# Mutating a minibinder against a phage tail assembly protein

The site on this phage tail assembly protein from Chromobacteriaceae posed a mixed chemical problem. An exposed loop offered backbone atoms and small side chains, with acidic residues on one flank and a lysine and nonpolar groups on another. An 80-residue minibinder had to accommodate them all on one face. Every structure and binding effect described here came from computation, not experiment.

Target sequence: MSTKVIPLAFGLKIGADVHKEIEIRQALLGDMMDAENEASVTDPVTYRAALLTQITVRVGTFTGPLTVKMLRGLNPKDWRAISTAMQELENEGEDEQDSASAF

Starting binder sequence: MREAARELFEKIMGMSEEEKRRIYEILKELLRAYGYAEEDLAIMLWEKREEVAKILGLSGYEPDEVSLALYRFFKRYKRQ

Predicted structure:
Amino acid sequence: MSTKVIPLAFGLKIGADVHKEIEIRQALLGDMMDAENEASVTDPVTYRAALLTQITVRVGTFTGPLTVKMLRGLNPKDWRAISTAMQELENEGEDEQDSASAF
Amino acid sequence: MREAARELFEKIMGMSEEEKRRIYEILKELLRAYGYAEEDLAIMLWEKREEVAKILGLSGYEPDEVSLALYRFFKRYKRQ
């Protein structure tokens, strides 16, 4: 299973708590389809945010439903870090890293 | 979505229309009773996950999974 833990410089507020890391997994086709039901692919930032909500394993200790509304407060530096990690996971799946798959 | 939450979500989606409508209306009532706006459903489902699971007869599931499954159900049901 491919996941990445991304440290957040400014953090993500959920309810009263601010979390300083997020763990995400590789997107599957179903996640992309679910994200399209929430946001148009012609709105690329909003679509990527919706996709992030589908593939998030946890935000710090929070394991409940992550929403696009929760993400609106992300600092752009943290958004870029998350977005880069999402892209890396998409590329790793396509590259078929055999040593990672062997585990 | 975690497998346990996905399984619960699919179980709820497979219920009769009347049962799904009842669950949907109960969730709306809980938002009002706990003082949450509908846009804060995810926060309510997380913060009140044990109580909500008990009210809906879902105490056999882990509350974290209940919060996720019910959120996904509400969003899907509202859209139709």

In the starting model, binder Ala42, Trp46, Leu68 and Tyr71 lay against the target loop running from Phe62 to Thr67, while binder Arg2 and Asp64 hydrogen-bonded to its Thr63. Binder Ile43 met target Ile14 and Met70. Binder Glu39 and Asp40 paired with target Lys69, and binder Arg72 reached target Asp34 and Gln54. Each round tested a mutation against the parent sequence, meaning the best design up to that point.

## Round 1: D40W

D40W ranked far worse than the parent sequence. Asp40, in a binder loop, had formed a salt bridge with target Lys69, whereas tryptophan found no lasting partner. Binder Ile43 also left target Ile14, although binder Arg79 gained contact with target Asn37. A bulky, neutral ring was probably a poor substitute for a carboxylate facing lysine.

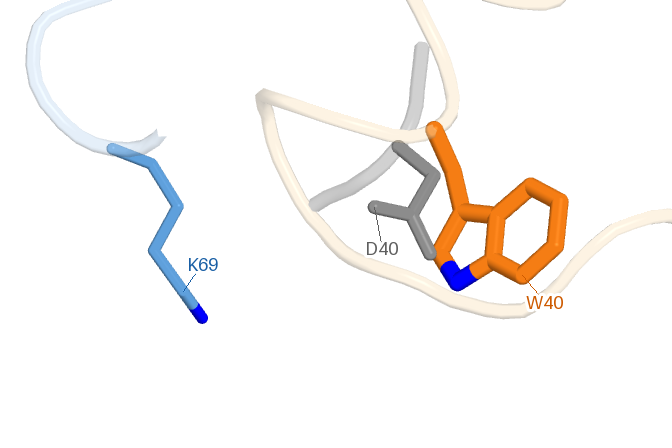
D40W near target Lys69, with the old side chain in gray, the new one in orange and target residues in blue. In every panel, a dashed line is a polar contact in that particular model; the text follows the consensus of the predictions, so the two can differ.

## Round 2: Y71K

Computed binding fell sharply with Y71K. Tyr71, on binder helix 4, had covered target Pro65 and Thr67, but lysine reached only the proline. Binder Ile43 lost its nonpolar contacts and binder Arg72 its hydrogen bond to target Gln54. A new salt bridge from binder Lys75 to target Glu38 did not compensate, suggesting that the broad aromatic surface mattered.

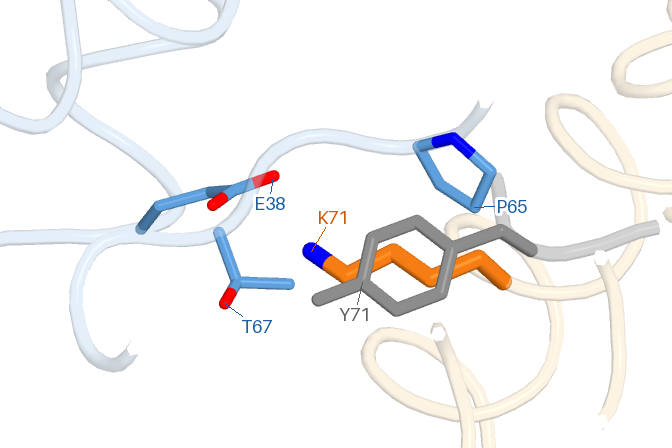
Y71K with target Glu38, Pro65 and Thr67.

## Round 3: A33E

A33E left the ranking essentially unchanged. Neither alanine nor glutamate at this position on binder helix 2 engaged the target consistently, so the added charge apparently lay too far from the interface to matter.

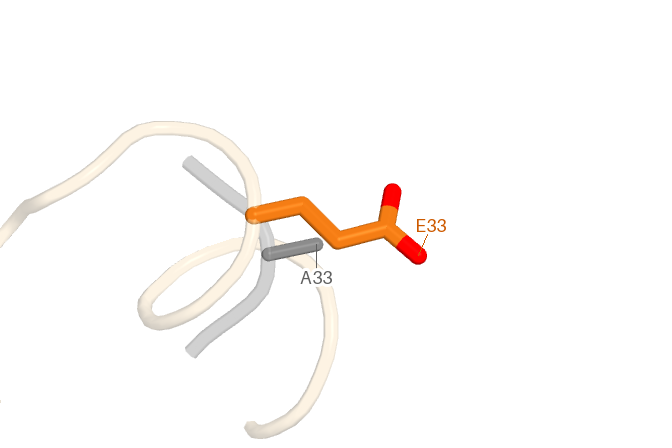
A33E, with no target residue close enough to be drawn.

## Round 4: L68F

With L68F, the design ranked much worse. Leu68 on binder helix 4 had rested against target Pro65. Phenylalanine spread over target Thr63 and Gly64 as well, while binder Ile43 lost target Ile14. The wider contact may have reflected crowding, with a rigid ring pressed into a space suited to a smaller aliphatic group.

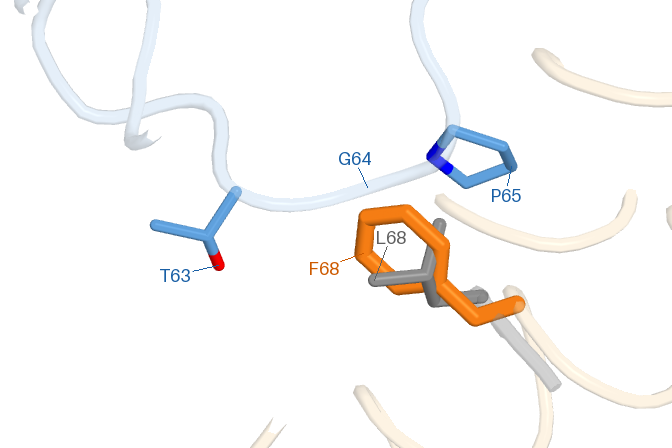
L68F against target Thr63, Gly64 and Pro65.

## Round 5: M1E

M1E lowered computed binding. The binder's N-terminal methionine had only grazed target Arg25 and Gln54, and glutamate made no persistent contact, even with the arginine. Elsewhere, binder Arg72 lost target Asp34 and Gln54, and binder Ile43 lost target Ile14. The effect may have been indirect, since the local contacts did little to explain it.

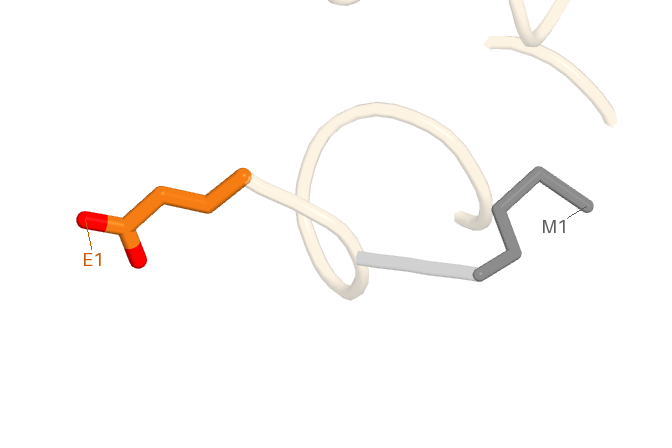
M1E, with the old binder laid onto the new pose and no target residue close enough to be drawn.

## Round 6: A42Q

A large drop in ranking followed A42Q. Ala42 on binder helix 3 had sat against target Pro65, and with glutamine the complex could not be modelled reliably. The new contacts were therefore unknown, but a plausible inference was that a long polar side chain did not fit where a methyl group had.

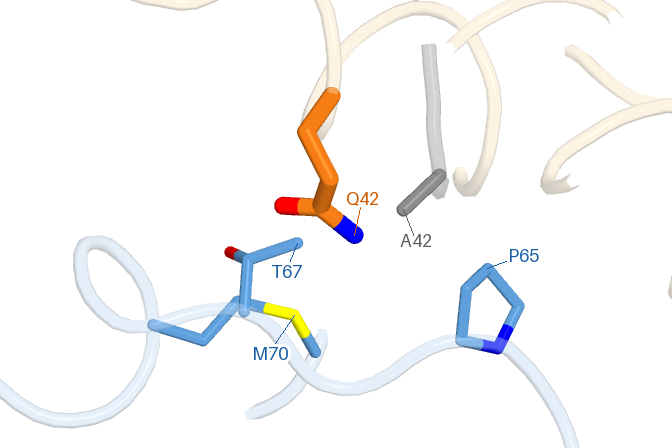
A42Q near target Pro65, Thr67 and Met70.

## Round 7: R79Q

R79Q ranked about level with the parent sequence. Arg79, at the end of binder helix 4, had just brushed target Asn37, and glutamine had no regular partner. So marginal a contact seemed dispensable.

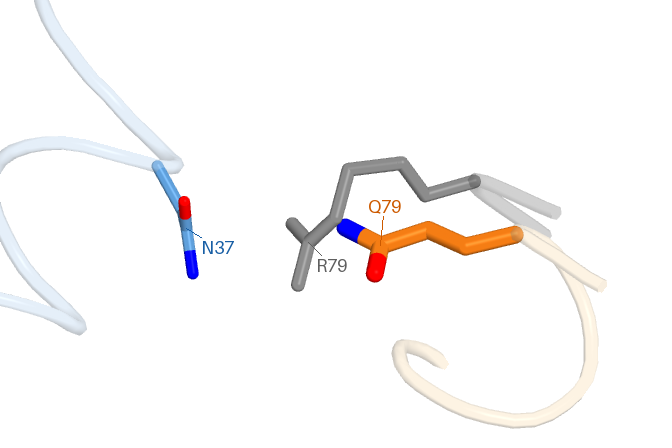
R79Q near target Asn37.

## Round 8: K75R

Computed binding went up with K75R. Lys75 on binder helix 4 had made no stable contact in the parent sequence, whereas arginine formed a salt bridge with target Glu38. The charge was the same, so the gain probably came from arginine's longer reach and its planar guanidinium group, which pairs well with a carboxylate. K75R was carried forward.

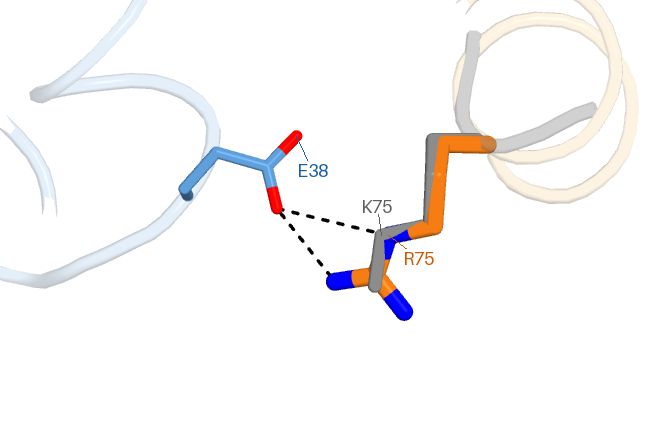
K75R with target Glu38.

## Round 9: R76Q

R76Q made no real difference to the ranking. Arg76 on binder helix 4 had lain at the fringe of target Asp34 and Asn37, and glutamine engaged neither. A backbone hydrogen bond between binder Met1 and target Gln54 also disappeared. Mere proximity to an acidic residue had apparently contributed little, and the parent sequence was retained.

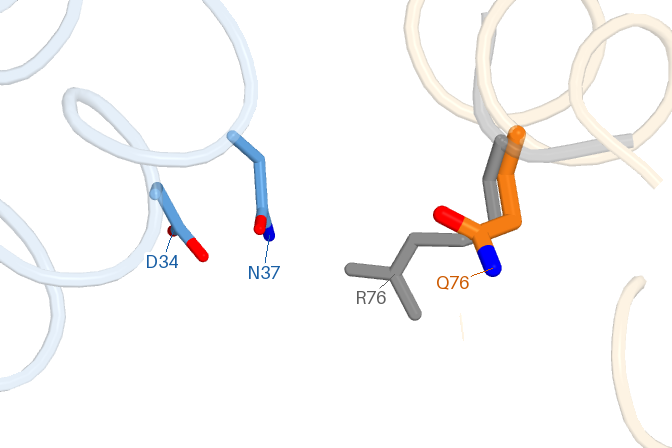
R76Q near target Asp34 and Asn37.

## Round 10: D64A

The D64A variant ranked better. Asp64 on binder helix 4 had hydrogen-bonded to target Thr63, which alanine only skimmed, and binder Ile43 loosened from target Ile14 and Met70. These losses did not explain the gain. One possibility was that stripping water from the carboxylate had cost more than its hydrogen bond repaid. The parent sequence now carried K75R+D64A.

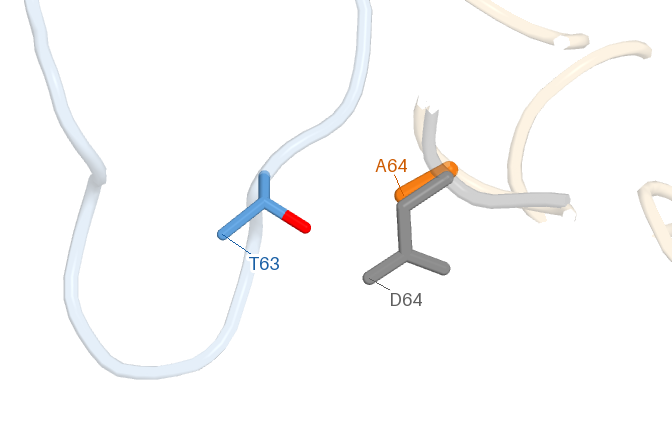
D64A beside target Thr63.

## Round 11: E39D

Computed binding held roughly steady with E39D. Glu39, in the binder loop, had formed a salt bridge with target Lys69. The shorter aspartate stayed against the lysine without a defined bridge, and its negative charge may have been sufficient. The mutation was not adopted.

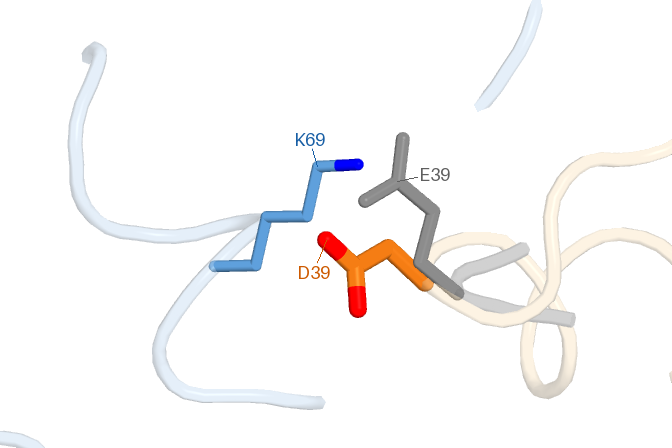
E39D with target Lys69.

## Round 12: E39M

E39M ranked worse than the parent sequence. Like aspartate, methionine touched target Lys69 without reproducing the salt bridge of Glu39, but it also removed the charge. Together, the variants suggested that an acidic group near the lysine mattered more than its exact geometry.

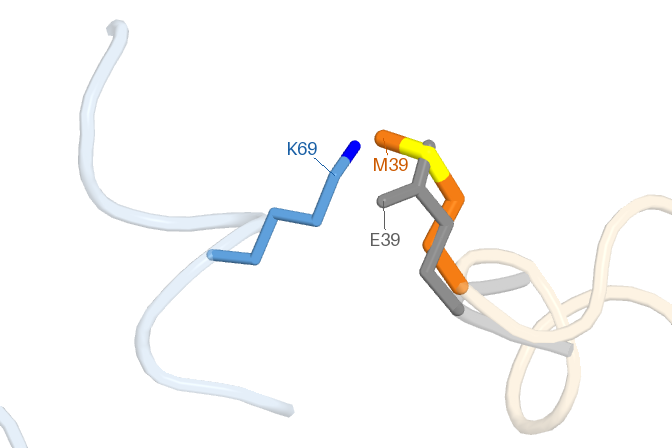
E39M with target Lys69.

## Round 13: I43L

I43L raised computed binding. By this stage Ile43 on binder helix 3 made only glancing contact with target Gly15 and Met70, while leucine settled against target Ile14 and Gly15. Branching farther from the backbone probably let it fit this patch better, and leucine also favors helices. The gain came although binder Arg2 no longer nestled against target Thr63 and binder Arg6 lost a salt bridge to target Asp34. The parent sequence became K75R+D64A+I43L.

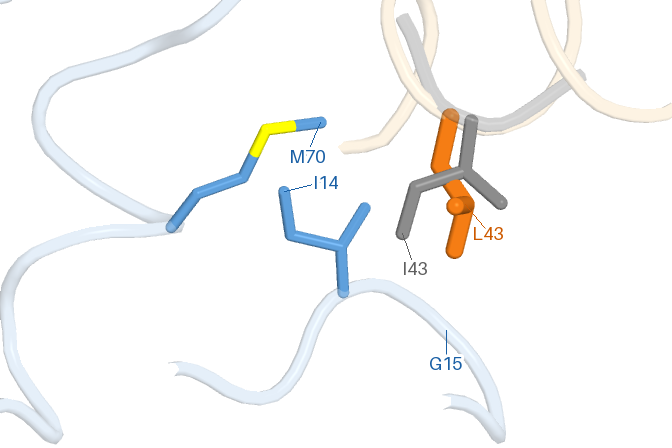
I43L with target Ile14, Gly15 and Met70.

## Round 14: L68I

The ranking was much the same after L68I, which was not kept. Isoleucine preserved the contacts that binder Leu68 now made with target Gly64 and Pro65, and binder Ala64 came to rest on target Thr63. Set beside the phenylalanine result, this suggested that size mattered more than branching here.

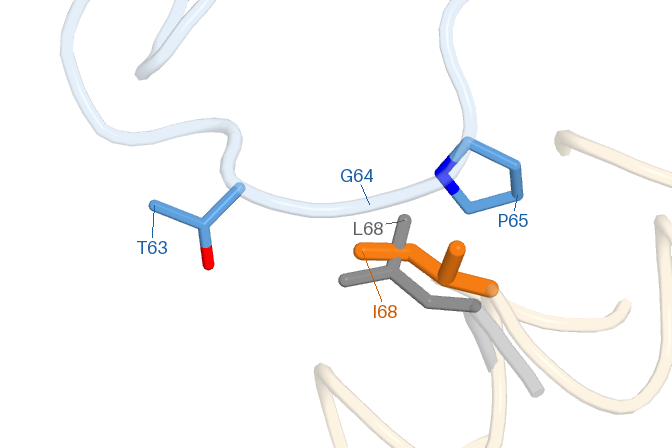
L68I against target Thr63, Gly64 and Pro65.

## Round 15: R79S

R79S had no appreciable effect on computed binding. In this parent sequence, binder Arg79 formed a salt bridge with target Glu38, which serine could not replace. As with glutamine earlier, the arginine proved expendable, perhaps here because binder Arg75 already paired with that glutamate.

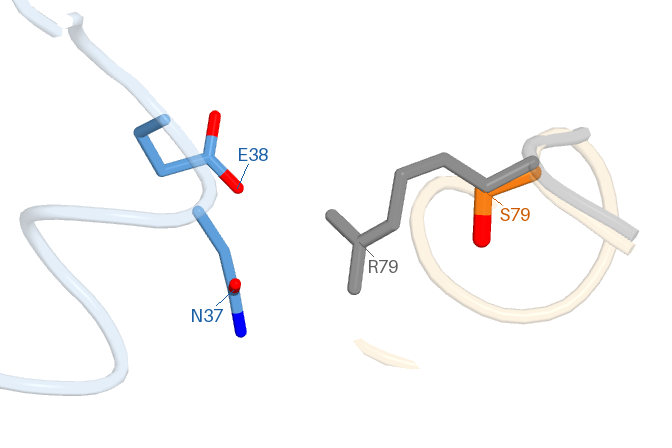
R79S near target Asn37 and Glu38.

## Round 16: S67R

S67R sent computed binding down steeply. Ser67 on binder helix 4 had lightly touched target Gly64 and Pro65. Arginine leaned on the proline and hydrogen-bonded to target Thr63, including its backbone, while binder Arg6 and Arg72 gained polar contacts with target Asp34 and Gln54, respectively. However, binder Leu68 lost target Gly64, and binder Arg79 lost target Glu38. The large charged group may have disturbed the close fit over the loop, outweighing the added bonds.

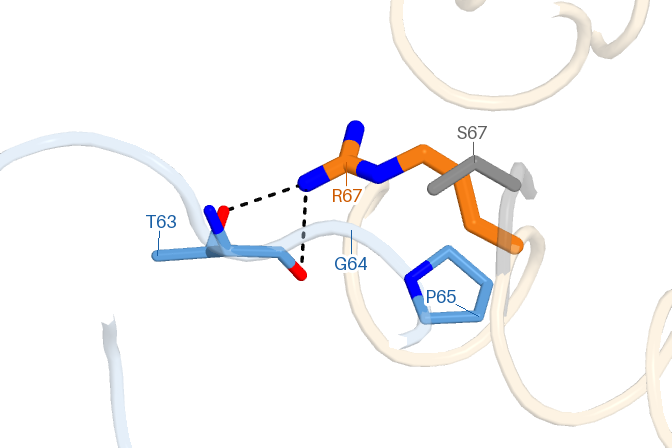
S67R with target Thr63, Gly64 and Pro65.

## Round 17: Y71V

Y71V ranked far below the parent sequence. Valine kept the contact of binder Tyr71 with target Pro65 but not with Thr67. Binder Ser67 gained contact with the proline, and binder Arg79 lost its bridge to target Glu38. Lysine had given up the same threonine contact, so the position appeared to need a ring spanning both residues, with nonpolar character alone insufficient.

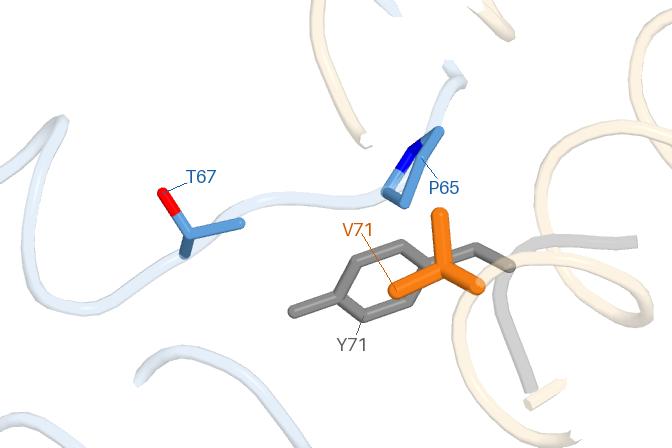
Y71V against target Pro65 and Thr67.

## Round 18: R72N

R72N ranked on a par with the parent sequence and was not adopted. Arg72 on binder helix 4 had formed a salt bridge with target Asp34, whereas asparagine held no contact. The bridge seemed to add little, as can happen when water competes for both charged partners.

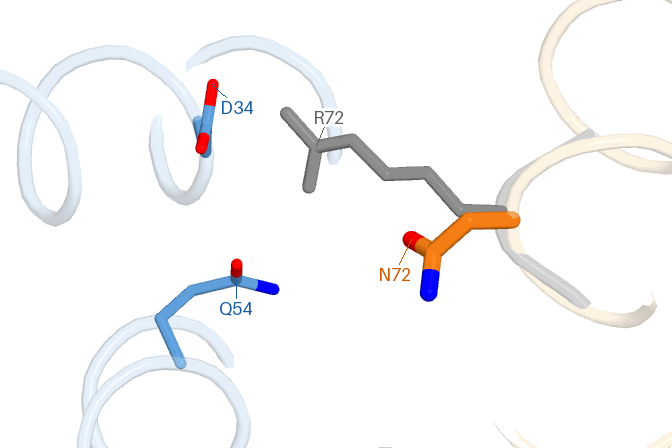
R72N near target Asp34 and Gln54.

## The resulting design

The best design overall was K75R+D64A+I43L. It ranked far better than the starting binder, and its interface was predicted with confidence.

Final binder sequence: MREAARELFEKIMGMSEEEKRRIYEILKELLRAYGYAEEDLALMLWEKREEVAKILGLSGYEPAEVSLALYRFFRRYKRQ

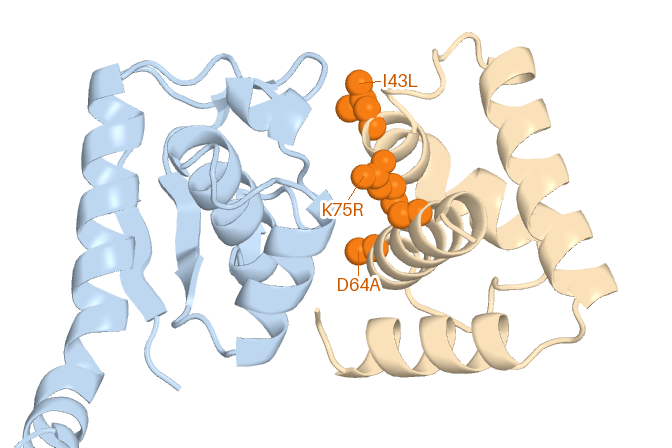
The whole final complex, with the target in pale blue, the binder in pale orange and side chains that differ from the start as orange spheres.

## What the predictions favored

The predictions favored a close, largely nonpolar fit around target Pro65: a small residue at binder position 42, leucine or isoleucine at 68, and tyrosine at 71 extending to target Thr67. Binder Trp46 covered target Phe62 through Gly64, and binder Arg2 bonded to the Thr63 backbone, although neither was tested by mutation. Leucine was preferred to isoleucine at binder position 43, against target Ile14 and Gly15, and alanine to aspartate at 64, beside target Thr63.

On the flanks, the models favored acidic residues at binder positions 39 and 40 facing target Lys69, and arginine at 75 facing target Glu38. The arginines at binder positions 72, 76 and 79 were individually replaceable, so not every salt bridge counted.

The changes to avoid, by these predictions, were added bulk at binder positions 42, 67 and 68, loss of the ring at 71, nonpolar replacements for the acids facing target Lys69, and glutamate at the binder's N-terminus. Fit over the target loop and well-placed charges appeared to matter more than simply adding contacts.